Designing an antibody against the CRM domain of maize CFM3

The target is a CRM domain from CFM3, a chloroplast and mitochondrial factor of Zea mays. Its site centres on a helix that mixes charged and hydrophobic side chains, with strands and loops alongside.

The target sequence is: ETITDEERFMFRKLGLRMKAFLLLGRRGVFDGTIENMHLHWKYRELVKILVKAKSFADVKRIALSLEAESGGILVSVDKVSKGYAIVVFRGKNYRRPSSLR

The starting binder is an antibody Fv: VH: QVQLVESGGGVVRPGRSLRLSCAASGFTLSSYGMNWVRQAPGKGLEWVAYITNTGRYKYYRDSVKGRFTISRDDSKNTLYLQMNSLRTEDTAVYYCARREISYDSEGQSFPLLLVWGLGTTVTVSS VL: DIVMTQSPLSLSVTPGEPASISCRSSQSLLLSDGKTWLDWYLQKPGHSPQLLIYLVSNRASGVPDRFSGSGSGTEYTLKISRVEAEDVGVYYCMQSIEITLTFGQGTKLEIK

Binder residues carry H: for the heavy chain or L: for the light chain, numbered sequentially along each, and target residues have no prefix. All structures and outcomes here are computed predictions, plausible but untested by measurement. Each round mutates the working design, meaning the best so far.

For binding to the target, is L:E98Y an upgrade or a downgrade? A predicted downgrade. In CDR-L3, L:E98 lies against R17 and forms a salt bridge with it. Tyrosine still rests there and makes a hydrogen bond, but has no charge to offer, and H:R56 also loses its salt bridge to E7. R17 seems to prefer an acidic partner, and the glutamate stays.

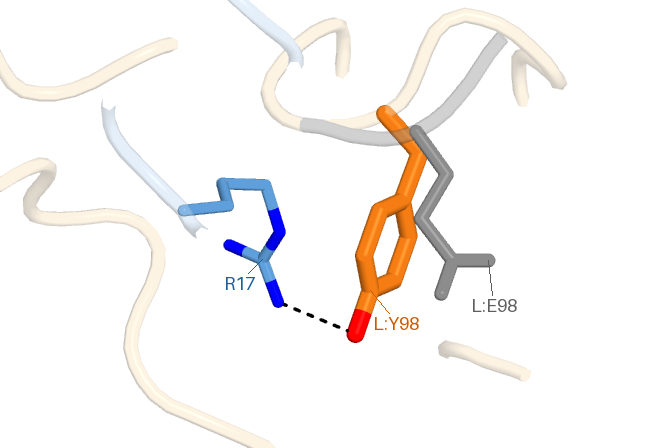
L:E98Y is shown beside R17, with the old side chain gray, the new one orange and the target residue blue. In every panel, a dashed line is a polar contact in that particular model; the text counts only contacts that most of the models share.

Does H:T54N damage binding? It does; modelled binding suffers. This CDR-H2 threonine both hydrogen-bonds to E7 and packs against it, whereas asparagine keeps only the bond. Nearby, H:T52 loses touch with E7 and M10, and H:N53 loses its hydrogen bond to T4. The compact, branched threonine may seat the loop better, and it is retained.

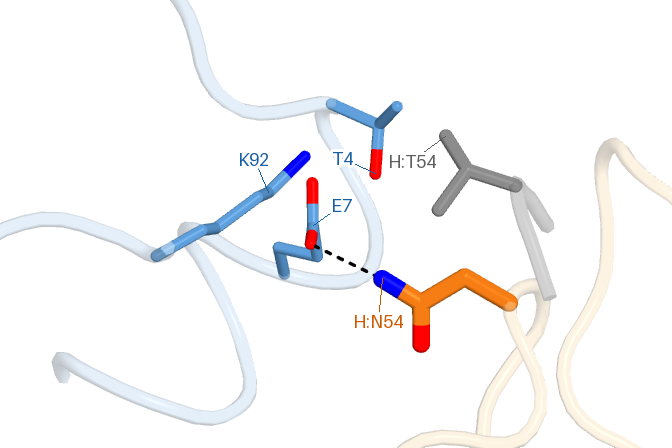
H:T54N is shown with target residues T4, E7 and K92.

Is H:N53D beneficial, detrimental or neutral? Beneficial, by prediction. At this CDR-H2 position, aspartate preserves the hydrogen bond and packing with T4, and it packs against E6 where asparagine has a backbone hydrogen bond. It also brings a negative charge close to E7, so the contacts offer no clear reason for the gain. H:N53D enters the working design.

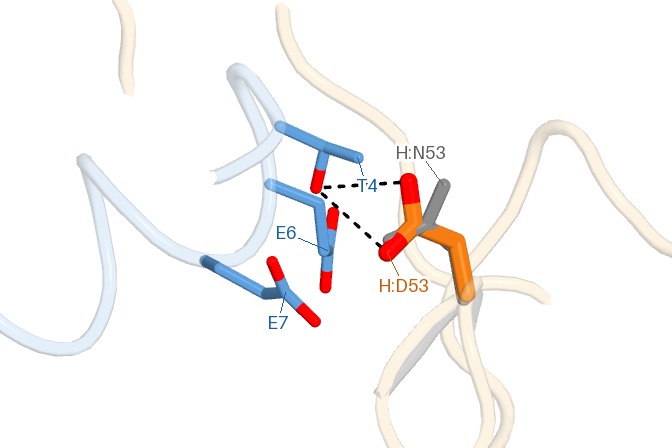
H:N53D is shown with target residues T4, E6 and E7.

Is H:D53T/L:S32L/L:E98Y an upgrade or a downgrade? A large predicted downgrade. Beforehand, H:D53 hydrogen-bonds to T4, L:S32 in CDR-L1 grazes a patch around L16, K48 and V80, and L:E98 pairs with R17. The variant cannot be placed reliably on the target, so its new contacts are unknown. L:E98Y is unfavorable alone and may contribute, but the blame cannot be divided. None of the mutations is kept.

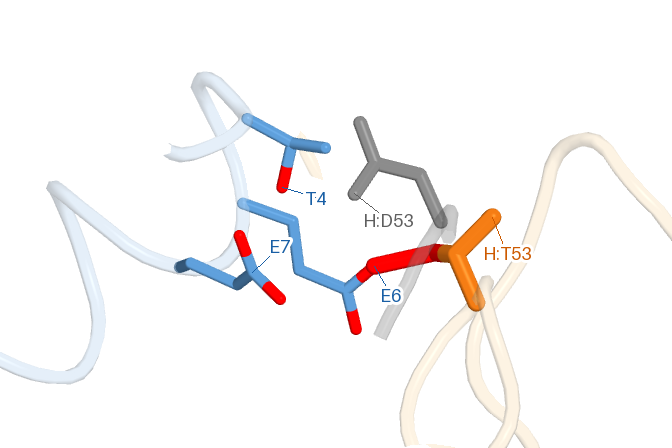
H:D53T is shown with target residues T4, E6 and E7.

Does H:Y50N/H:R99K/L:L31Y harm binding? It does; binding is expected to weaken. In CDR-H2, H:Y50 gives up its hydrogen bond to E6, and the shorter asparagine only brushes M10. Lysine at H:99 in CDR-H3 preserves the salt bridge to E6 and leans on F9. Tyrosine at L:31 in CDR-L1 keeps leucine's packing on K13, L16 and R17 and adds hydrogen bonding to the target backbone. The lost bond to E6 is a plausible cause, though it is not tested alone, and the working design stands.

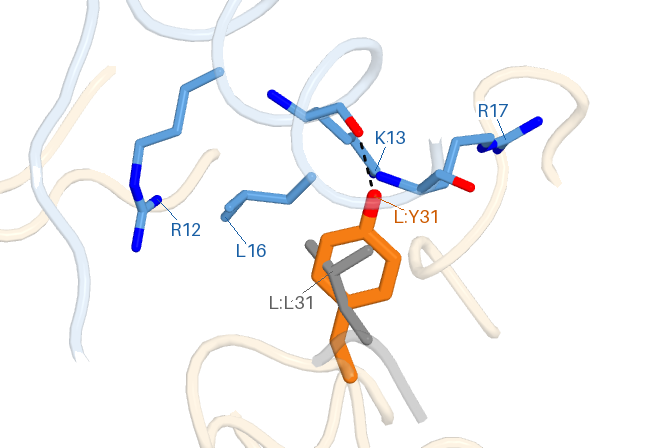
L:L31Y is shown with target residues R12, K13, L16 and R17.

Which label fits H:R56P: beneficial, detrimental or neutral? Detrimental, in the model. This CDR-H2 arginine forms a salt bridge with E7, hydrogen-bonds to the backbone of T2, and meets K92 through packing and a backbone hydrogen bond. Proline makes no lasting contact, and neighboring H:Y57 trades E7 and K92 for E45. The short, rigid ring probably lacks the reach and may constrain the loop. Arginine remains.

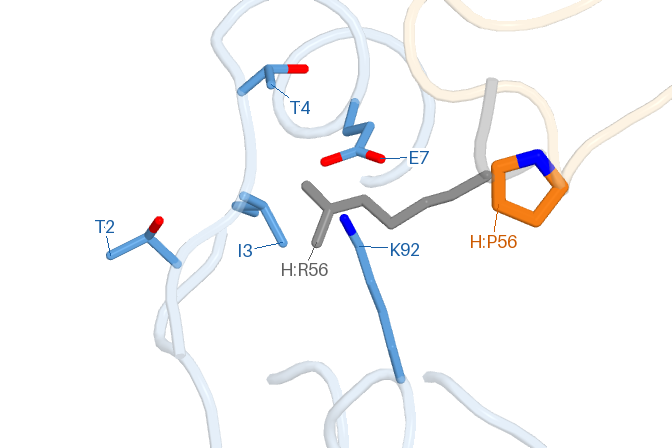
H:R56P is shown with target residues T2, I3, T4, E7 and K92.

Is H:R56D/H:S102G/L:S32I a step up or a step down? A step up in predicted binding. Aspartate at H:56 gives up arginine's bonds to T2 and E7 and sits near the like charge of E7, but it packs against K92 and forms a salt bridge there. H:102 in CDR-H3 has no steady contact as either serine or glycine. Isoleucine at L:32 turns serine's glancing touch into packing against L16, K48 and V80. Covering that largely hydrophobic patch is an appealing explanation, although no mutation is isolated. All three are carried forward.

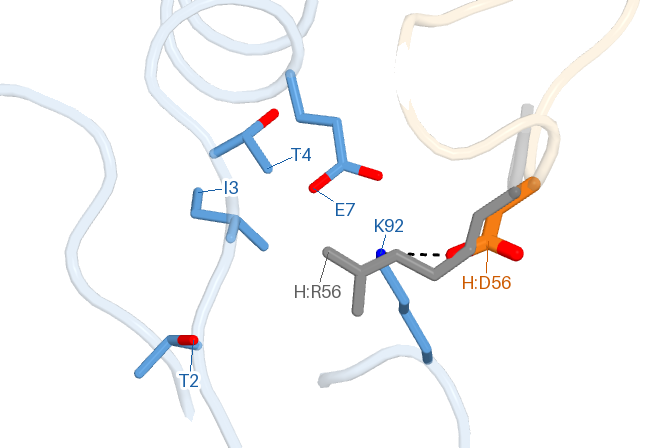
H:R56D is shown with target residues T2, I3, T4, E7 and K92.

Does H:Y103M damage binding? It doesn't; computed binding is stable. The CDR-H3 tyrosine only skims F9, and methionine finds no consistent partner. Some packing by H:I101 and L:I32 disappears without an evident cost. H:103 appears peripheral to the interface, and with nothing gained the tyrosine stays.

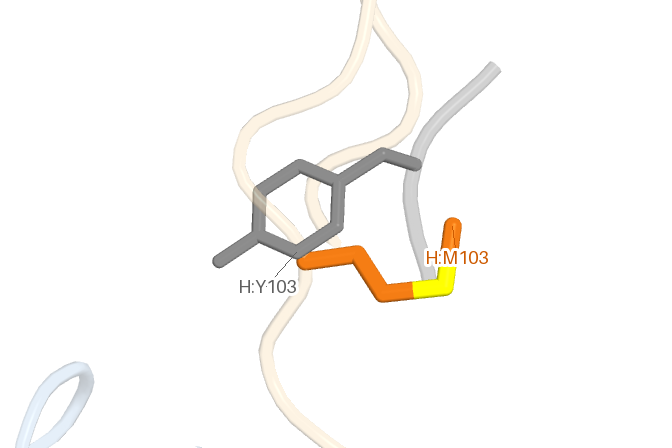
H:Y103M is shown with the old binder laid onto the new pose and no target residue near enough to draw.

Is H:D56E beneficial, detrimental or neutral? Neutral, as predicted. Glutamate is one carbon longer than aspartate, yet it makes the same salt bridge and packing with K92 and remains near the negative charge of E7. The flexible lysine can presumably accommodate either length. The working design keeps aspartate.

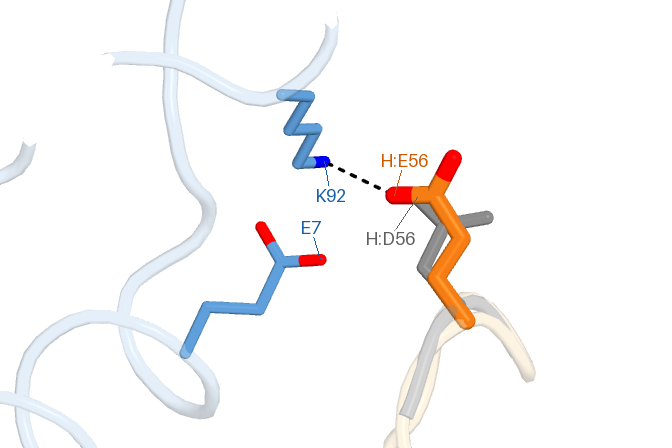
H:D56E is shown with target residues E7 and K92.

Is H:T54S an upgrade or a downgrade? Probably a downgrade, though the prediction is uncertain. Serine retains the hydroxyl and the hydrogen bond to E7, but lacks threonine's methyl group and no longer packs against that residue. Asparagine shows the same pattern, which suggests that threonine's shape matters as well as its bond. H:T54 is kept.

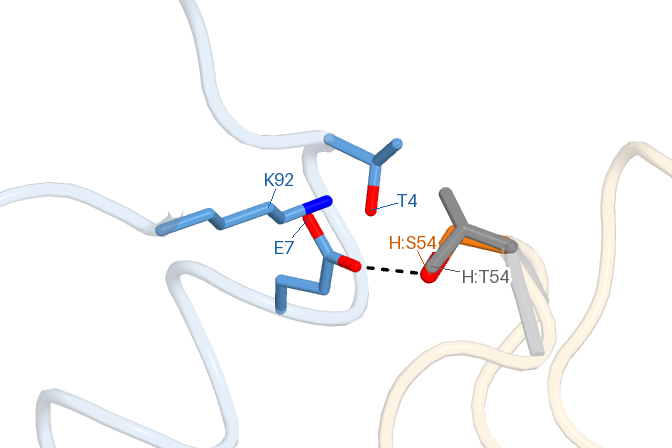
H:T54S is shown with target residues T4, E7 and K92.

Does H:I101K/L:L31E/L:I99Q hurt binding? It does; predicted binding falls. H:I101 in CDR-H3 rests against E6 and F9, while lysine there scarcely meets E6. L:I99 in CDR-L3 covers M10 and L14, which glutamine only grazes. Glutamate at L:31 maintains leucine's packing on L16 and R17 but gains no salt bridge. Polar side chains likely suit this greasy face of the helix poorly, although their separate effects are unknown. The set is dropped.

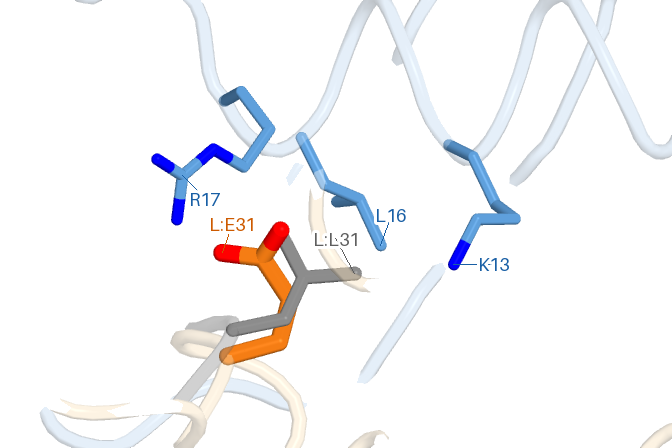
L:L31E is shown with target residues K13, L16 and R17.

Which describes H:P111G: beneficial, detrimental or neutral? Beneficial, according to the model. This CDR-H3 proline has no persistent contact with the target, and glycine comes only into faint contact with F9, while H:R99 stops packing against E6. These contacts do not explain the gain; a more flexible backbone may let the loop settle better. H:P111G joins the working design.

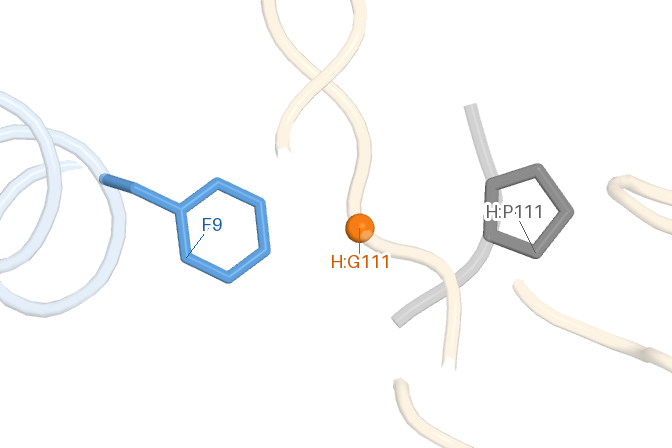
H:P111G is shown near target residue F9, with the old binder laid onto the new pose.

Is L:I32F an upgrade or a downgrade? A severe downgrade in predicted binding. Isoleucine fits against L16, K48 and V80, but with phenylalanine the model finds no trustworthy arrangement of the complex. The rigid aromatic ring may be too bulky or the wrong shape for this patch, so hydrophobicity alone seems insufficient. Isoleucine stays.

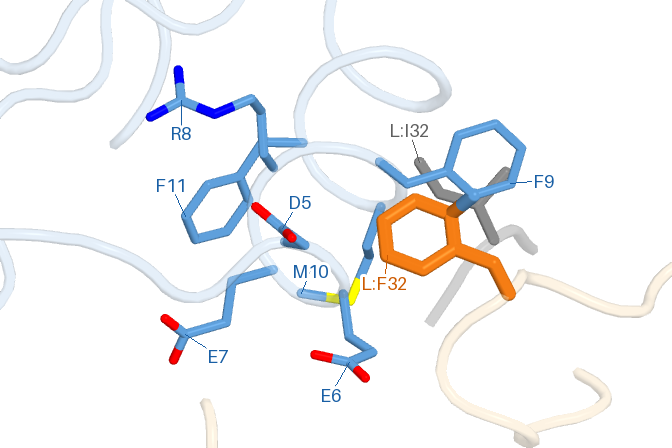
L:I32F is shown with target residues D5 through F11, with the old binder laid onto the new pose.

Does H:D53S damage binding? It doesn't; modelled binding holds steady. Serine keeps the hydrogen bond to T4 and the packing on E6, adds hydrogen bonding to E6, and removes the like charge beside E7, but it no longer packs against T4. These changes may offset one another. Aspartate remains in the working design.

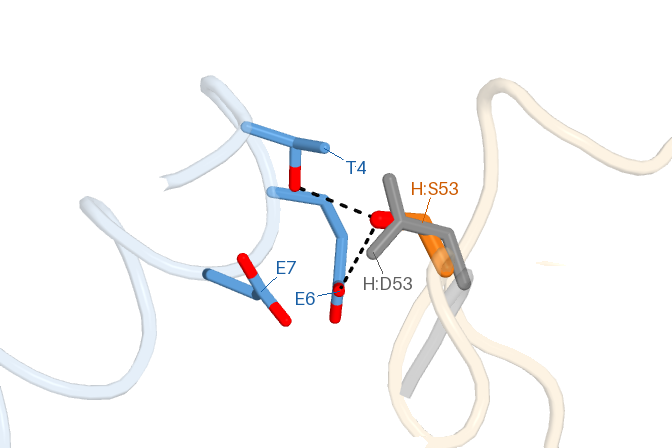
H:D53S is shown with target residues T4, E6 and E7.

Is H:Y32H/H:D56R/L:W37Y beneficial, detrimental or neutral? Beneficial, by prediction. H:32 in CDR-H1 has no stable contact before or after. Arginine at H:56 still packs against K92, though a pairing of like charges replaces aspartate's salt bridge. In CDR-L1, tryptophan at L:37 touches F9 and K13, and the smaller tyrosine keeps only K13. Elsewhere, H:S109 gains a backbone hydrogen bond to R12, L:I99 reaches K13, and H:R99 is no longer close to the like charge of K13. A better fit around K13 could account for the result, but no single mutation can claim it. All three are adopted.

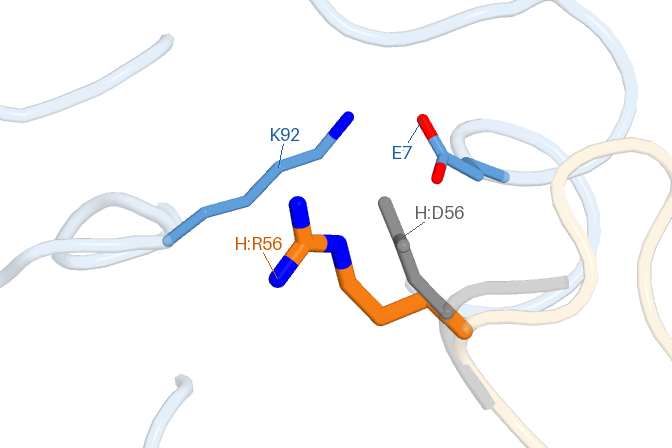
H:D56R is shown with target residues E7 and K92.

Is H:D53N an upgrade or a downgrade? Neither; the prediction is a sideways move. Asparagine keeps the hydrogen bond to T4 and the packing on T4 and E6, while removing the negative charge near E7. Aspartate's earlier advantage does not recur, so it may depend on the surrounding sequence. The working design is unchanged.

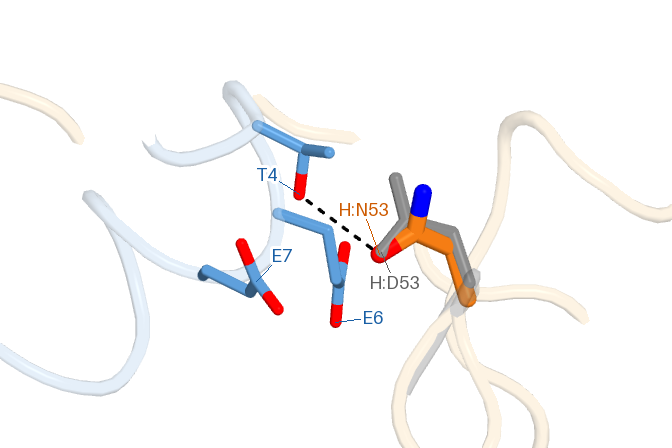
H:D53N is shown with target residues T4, E6 and E7.

The best design overall carries H:Y32H/H:N53D/H:S102G/H:P111G/L:S32I/L:W37Y, with H:56 back at its original arginine, and is predicted to bind far better than the start. Its sequence is: VH: QVQLVESGGGVVRPGRSLRLSCAASGFTLSSHGMNWVRQAPGKGLEWVAYITDTGRYKYYRDSVKGRFTISRDDSKNTLYLQMNSLRTEDTAVYYCARREIGYDSEGQSFGLLLVWGLGTTVTVSS VL: DIVMTQSPLSLSVTPGEPASISCRSSQSLLLIDGKTYLDWYLQKPGHSPQLLIYLVSNRASGVPDRFSGSGSGTEYTLKISRVEAEDVGVYYCMQSIEITLTFGQGTKLEIK

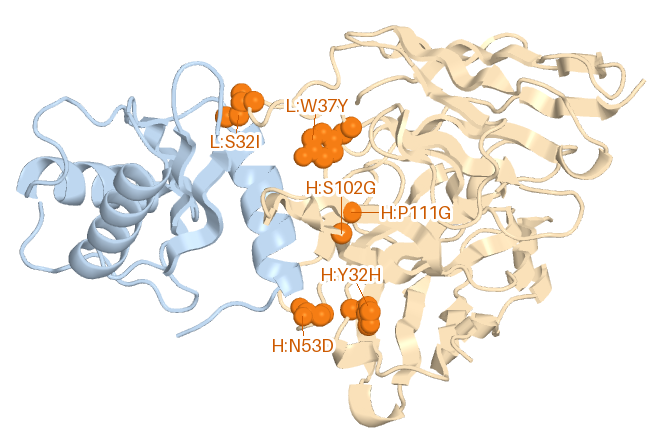
The whole final complex is shown with the target pale blue, the binder pale orange and the side chains that differ from the start as orange spheres.

What does this target want from a binder? The predictions favor hydrophobic cover along its helix: H:Y57 and H:Y59 at M10, L:I99 at M10 and L14, H:I101 at F9, and L:L31 at L16, with isoleucine at L:32 spanning L16 and V80. Around that core, they favor a partner for the helix's charged residues. Acidic L:E98 and L:D33 pair with R17 and R12, while basic H:R99 and the hydroxyl of H:Y50 engage E6.

In CDR-H2, the predictions favor threonine at H:54 beside E7, and accept aspartate, asparagine or serine at H:53 to hydrogen-bond with T4. At H:56, reaching K92 appears to matter more than the sign of the charge. In CDR-H3, glycine is preferred to proline at H:111 despite making little contact. The predictions argue against phenylalanine at L:32, proline at H:56, tyrosine at L:98, and asparagine or probably serine at H:54. On the weaker evidence of combined mutations, they also discourage shortening H:Y50 or making the hydrophobic contact residues polar.